# Designing a minibinder for a Pseudomonas FHA domain-containing protein

The binder covers a target surface where hydrophobic helices lie beside strands and arginine-bearing loops. The target is an FHA domain-containing protein from Pseudomonas, possibly just one domain of it.

Target sequence: MTAIRKLLGGPIVALFLRPLRAIVARLALPSLLHGVRLDGETPDGRAIHIDLLRAELYHGIALGGEPGESGRVIVAGRAAAHPVTLRLKGRALYVRCEGSGKAASLNARRLQAYRHERVSHGDWLCLEGSVLRLTFY

Starting binder, 73 residues: DTVIIDRANPDTLEFDGETYRVKKAEPPQDDGTFAVEAVNASDPTDALVVPLDKMRAELSDDGKKVILRPLDQ

The predicted pose of the binder on its target:
């Protein structure tokens, strides 16, 4: 007999089997009152710390894309082939991939080209090899 | 979308038909955050974050794999 708990493998796998949903469901989540903070890391390990205000989000902010355009934020230190747009509509924040491609994901879900996806506090956005956590404040 | 972990090789993940190597995995944080960062083994520009606190987990029929899906699936 192998040890029953050892069949699950390393420590990451053992934690997967607990019902983590119950913990998240009882937490009070921040609302988008002032803006969204982006915290993350480029593929080469450089830190990303960006604040986006409500007014900018109502206008729309492109993450990546060609430098020099108004409302552009360069994430990887160079132009992105497929920028991702964050836009606040009413009380809801949305993300949209602005091109065909497979490099962008939200919470381990591929973004479909030109489809709006609702963003929640604490969501993880990956694009161009960079990882970003989006938090509301 | 489905993330699959082979229990015999937990340093890798399968997602969207591709193999990802775990780059960073920390225990659950005080704010409930519990996420695994990985990179496509064949494409360093394809990063993935698996937010375990937002997913449900089940074992495969033979018990050899952990299958993760977003809670809204």
């Amino acid at each position: 007999m192998t040890a029953i708990r050892k069949l699950l493998g390393g420590p990451i796998v053992a934690l997967f089997l607990r019902p983590l949903r119950a913990i998240v469901a009882r937490l009070a989540l921040p609302s988008l009152l002032h803006g969204v903070r982006l915290d993350g890391e480029t593929p080469d390990g450089r830190a990303i710390h960006i604040d986006l205000l409500r007014a900018e989000l109502y206008h729309g902010i492109a993450l990546g894309g060609e430098p020099g355009e108004s409302g552009r934020v360069i994430v990887a230190g160079r132009a992105a082939a497929h920028p991702v747009t964050l836009r606040l509509k009413g009380r809801a924040l949305y993300v949209r991939c602005e091109g065909s491609g497979k490099a962008a994901s939200l919470n381990a879900r591929r973004l479909q080209a030109y489809r709006h996806e609702r963003v929640s506090h604490g969501d993880w956005l990956c694009l161009e090899g960079s990882v970003l956590r989006l938090t509301f404040y | 979308d489905t993330v699959i972990i082979d229990r015999a090789n937990p340093d890798t993940l399968e997602f969207d038909g591709e193999t990802y190597r775990v780059k960073k995995a920390e225990p659950p944080q005080d704010d409930g955050t519990f996420a695994v960062e990985a990179v496509n083994a064949s494409d360093p520009t394809d990063a993935l974050v698996v937010p375990l606190d937002k997913m449900r987990a089940e074992l495969s029929d033979d018990g050899k794999k952990v299958i993760l899906r977003p809670l809204d699936q």

All structures and binding effects here are computed, not measured. Each mutant is compared with the baseline, the best design so far. Mutated positions always belong to the binder, and the residues they touch to the target.

## Strands and loops around target A108

What follows from F to Y at position 15, A to H at 47 and L to V at 59? F15 packs against target A108 and R110, A47 meets G129, and L59 has no lasting contact. The mutant ranks far lower and cannot be placed reliably. Histidine may crowd the G129 loop.

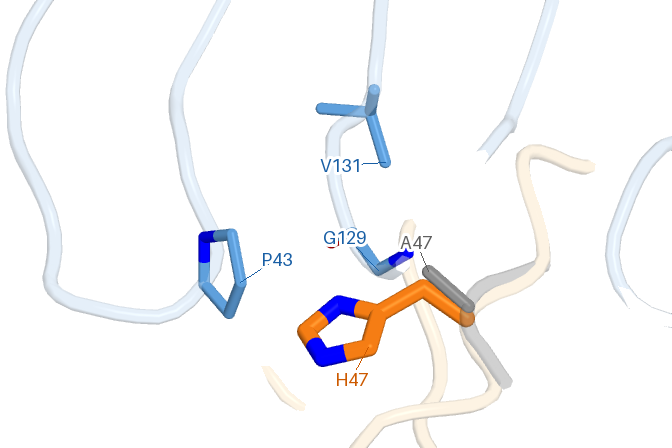
A to H at 47 on the baseline pose near target G129 and V131, with the old side chain gray, the new orange and target residues blue. These views use one predicted model apiece and draw its polar contacts as dashes; the text counts only contacts that most of the models share.

What if F to Y at position 15 comes with D to N at 53 and D to V at 72? F15 again starts against target A108 and R110, D53 has no regular partner, and D72 forms a salt bridge with R109. Predicted affinity is much lower, and the binder shifts. Y15 hydrogen-bonds to the A108 backbone but leaves R110, while V72 loses the bridge. Either loss could matter.

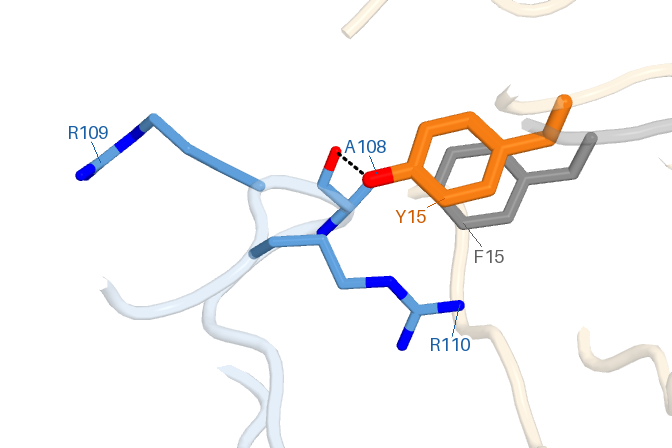
F to Y at 15 beside target A108, R109 and R110.

How about P to G at position 10, T to V at 45 and K to M at 54? P10 makes no consistent contact, T45 bonds backbone to backbone with target G129, and K54 pairs with D123. These mutations are expected to hurt badly, leaving placement uncertain. Neutral methionine cannot keep the salt bridge, a possible cause.

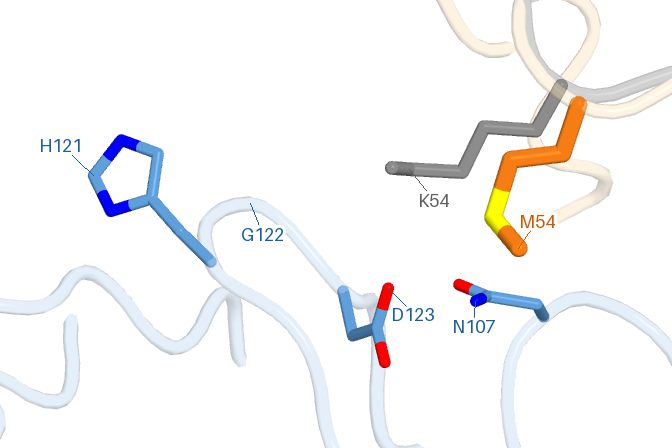
K to M at 54 on the baseline pose near target N107 and D123.

What do A to T at position 25, L to K at 48 and L to D at 68 bring? A25 has no steady partner, L48 rests on target A108, and L68 on F16. They are predicted to diminish binding sharply, with no dependable pose. Burying charges at nonpolar contacts is probably costly.

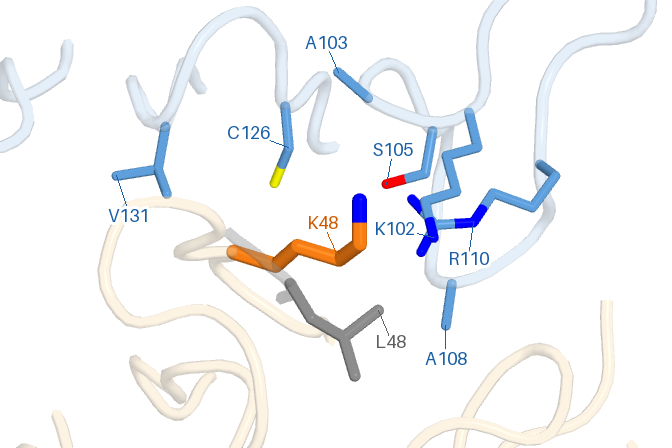
L to K at 48 on the baseline pose near target A108 and R110.

How do E to M at position 18, A to Q at 35 and L to E at 48 fare? E18 pairs with target K102, A35 lies against W124, and L48 against A108. This mutant ranks far lower, its placement unresolved. Both charges at 48 accompany steep drops, suggesting a nonpolar site, though neither is tested alone.

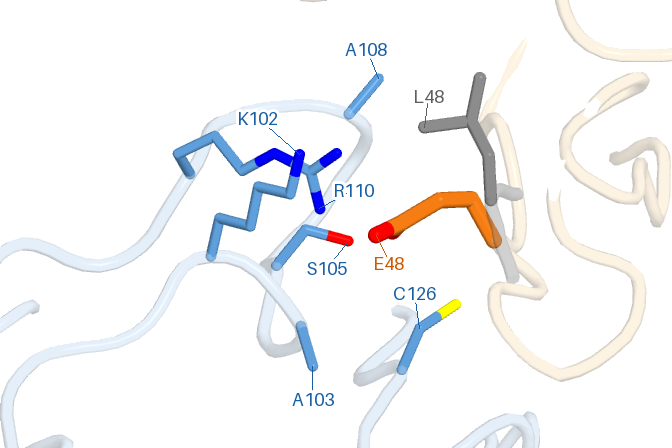
L to E at 48 on the baseline pose near target K102, A108 and R110.

What comes of D to L at position 1, D to Q at 46 and K to H at 54? D1 touches target R109 and bonds to the R110 backbone, while D46 pairs with R110 and K54 with D123. Predicted affinity is far lower, and no clear pose emerges. Removing complementary charges is a plausible explanation.

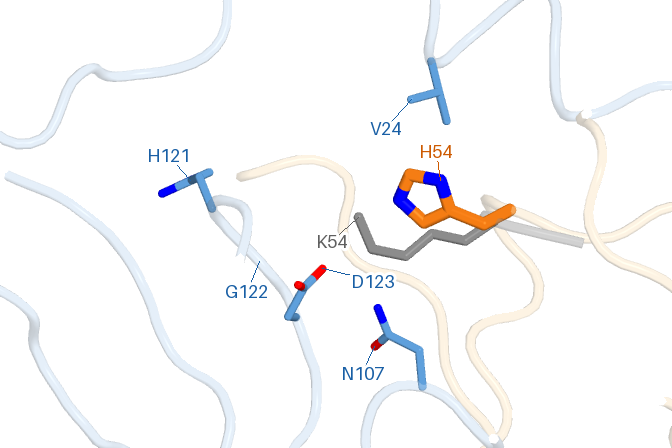
K to H at 54 on the baseline pose near target H121 and D123.

What happens with D to V at position 1, A to E at 47 and L to E at 52? D1 meets target R109 and R110, A47 sits against G129, and L52 grazes I12. The set is expected to hurt greatly and gives no trustworthy placement. Glutamate, like histidine, may be too large at 47.

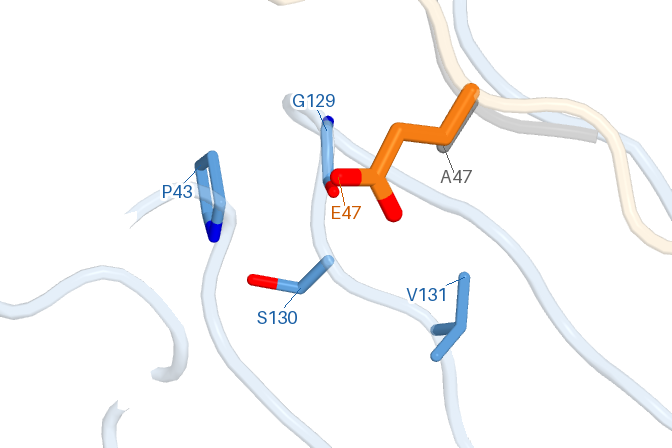
A to E at 47 on the baseline pose near target G129 and V131.

## Around target W124 and L15

What about D to E at position 1, V to F at 49 and D to R at 53? D1 lies by target R109 and R110, and D53 has no fixed partner. V49 bonds to the A108 backbone and nestles against W124, C126 and V131. The mutant ranks much lower, without a reliable pose. Phenylalanine may overfill the valine's site and disturb the backbone pairing.

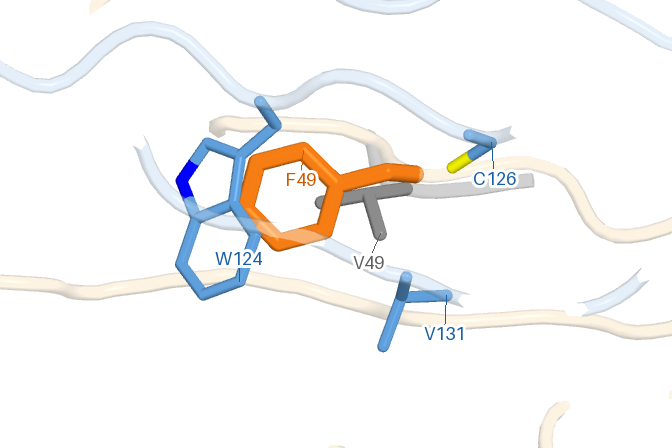
V to F at 49 on the baseline pose near target W124, C126 and V131.

Where do T to S at position 33, A to I at 35 and D to A at 53 lead? T33 packs and hydrogen-bonds with target R133, A35 touches W124, and D53 lacks a stable contact. Predicted affinity is much lower and the pose uncertain. Isoleucine, like glutamine earlier, may not fit against W124.

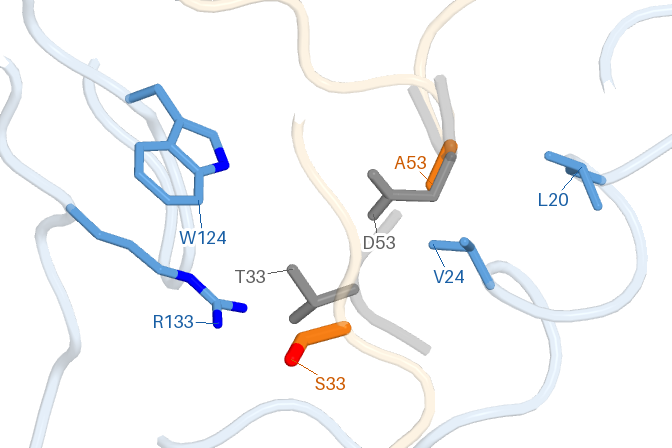
T to S at 33 and D to A at 53 on the baseline pose near target V24, W124 and R133.

What results from F to H at position 34, E to D at 37 and L to Y at 59? F34 rests on target L15, E37 sits near the like-charged E41, and L59 has no lasting contact. The trio is predicted to diminish binding greatly, and placement is unclear. Histidine may cover L15 poorly, while aspartate retains the unfavorable charge.

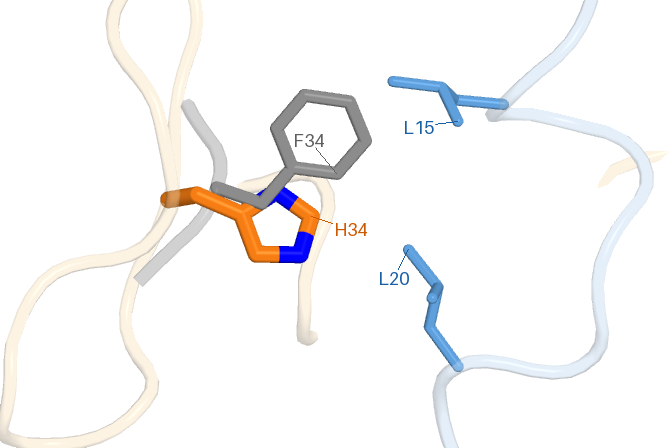
F to H at 34 on the baseline pose near target L15 and L20.

And A to L at position 25, E to N at 37 and P to K at 70? A25 has no regular contact, E37 neighbors target E41, and P70 brushes R109. The mutant ranks far lower, with no settled pose. Removing the acid at 37 is not enough here, and lysine may be repelled by R109.

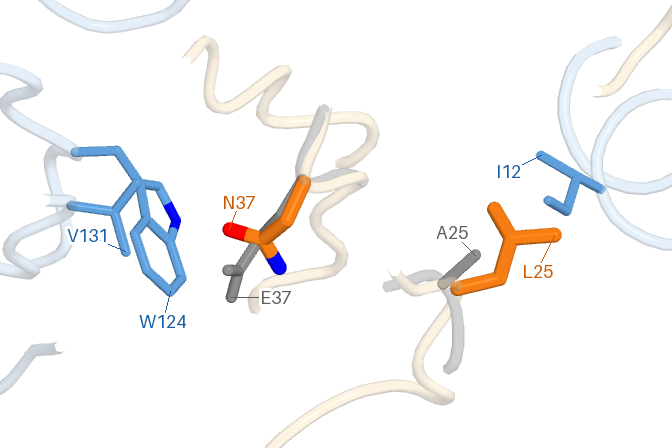
A to L at 25 and E to N at 37 on the baseline pose near target I12, W124 and V131.

## The target helices and neighboring surface

How do R to L at position 7, P to E at 10 and L to A at 52 compare? R7 skims target G9 and V13, P10 has no steady partner, and L52 grazes I12. They are predicted to boost binding, and this mutant becomes the baseline. The binder shifts: L7 packs on V13, A52 on F16, and E10 meets T2 and I12 while pairing with R5. Binder D31 and T33 lose target R133, but better helix coverage may outweigh that.

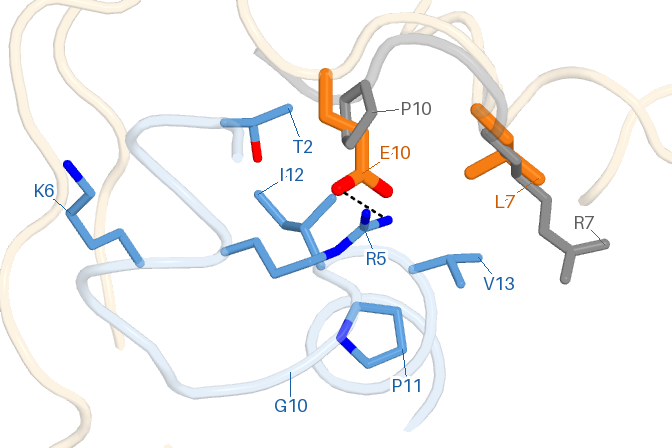
P to E at 10 and R to L at 7 beside target R5, I12 and V13.

What follows from E to P at position 26, E to R at 37 and M to R at 55? In this baseline E26 brushes target L8, E37 skims W124 and V131, and M55 rests on A108. Predicted affinity is higher, so all three carry forward. In another shifted pose, P26 packs on L15, R37 touches V131 and pairs with E41, and R55 bonds to the N107 and A108 backbone. Unlike aspartate or asparagine, arginine at 37 complements E41, which may contribute.

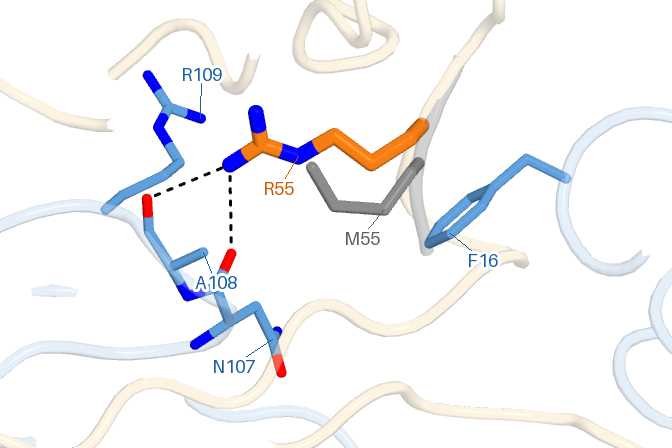
M to R at 55 beside target F16, N107 and A108.

What do G to I at position 32, V to Y at 36 and V to L at 50 do? G32 has no consistent contact, V36 lies against target I12 and F16, and V50 against F16 and A108. They are expected to hurt severely, leaving no credible pose. Larger side chains may crowd F16.

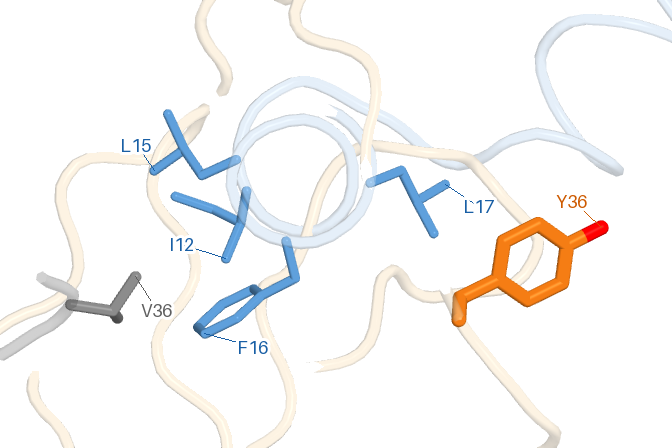
V to Y at 36 on the baseline pose near target I12 and F16.

What about V to I at position 22, F to Y at 34 and L to I at 48? V22 only grazes target I12, F34 rests on L15, and L48 on A108. This mutant ranks higher and becomes the baseline. I22 now packs against I12, while Y34 and I48 keep their partners and binder K54 loses target N107. Slightly longer reach at 22 may help, though no mutation is isolated.

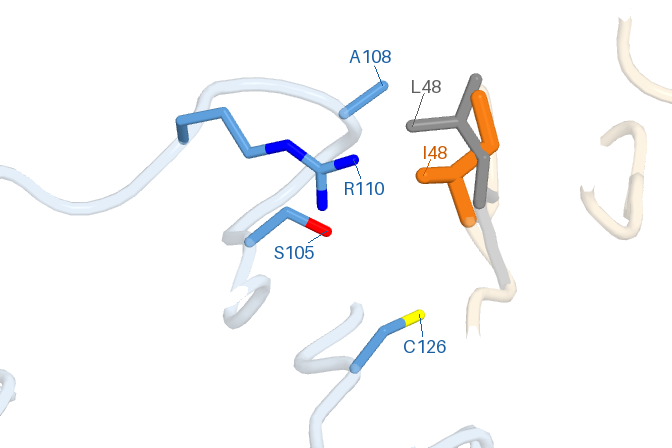
L to I at 48 beside target S105, A108 and R110.

How do D to W at position 53, A to V at 57 and D to E at 72 turn out? D53 now pairs with target R26, A57 brushes F16 and L17, and D72 pairs with R109. Predicted affinity is lower, so the baseline stays. W53 packs on L27 and V57 on F16 and L17, but both salt bridges disappear, as does binder Q29's contact with target W124. The added packing apparently does not compensate.

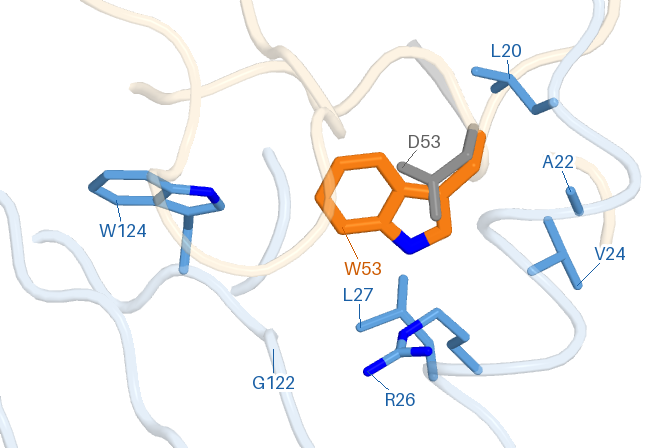
D to W at 53 beside target R26, L27 and W124.

## What this target wants

The best design carries L7, E10, I22, P26, Y34, R37, I48, A52 and R55. It ranks far higher than the start, with a confidently predicted interface.

Final binder: DTVIIDLANEDTLEFDGETYRIKKAPPPQDDGTYAVRAVNASDPTDAIVVPADKRRAELSDDGKKVILRPLDQ

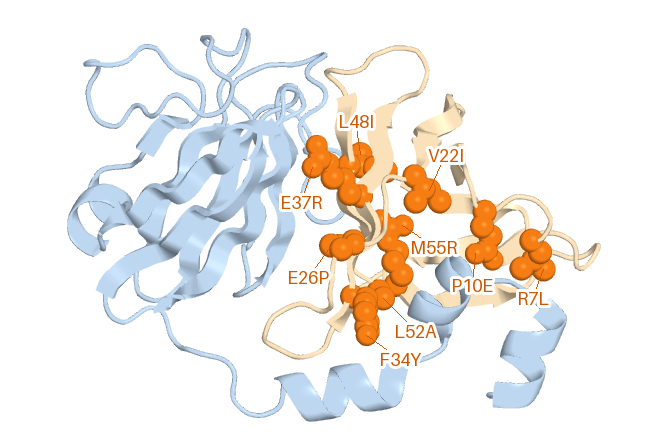
The final complex, with the target pale blue, the binder pale orange and side chains changed from the start as orange spheres.

Because mutations come in groups, each position's preference is an inference. The predictions favor a compact binder strand, with A47 against target G129, nonpolar I48 on A108, and V49 bonding to the A108 backbone while packing on W124, C126 and V131. Binder A35 stays small beside W124. They also favor hydrophobic cover for the target helices: binder L7 on V13, I22 on I12, Y34 on L15, and V36, V50, A52 and L68 on F16.

Around these, the predictions favor matching charges. Binder D16 and D46 meet target R110, D72 meets R109, D30 and D31 meet R133, and D53 meets R26. Binder R37 and K54 answer target E41 and D123, while binder D1 and R55 bond to the target loop's backbone. Avoid charges at 48 and 68, extra bulk at 35, 36, 47, 49 and 50, and trading salt bridges for larger hydrophobic side chains.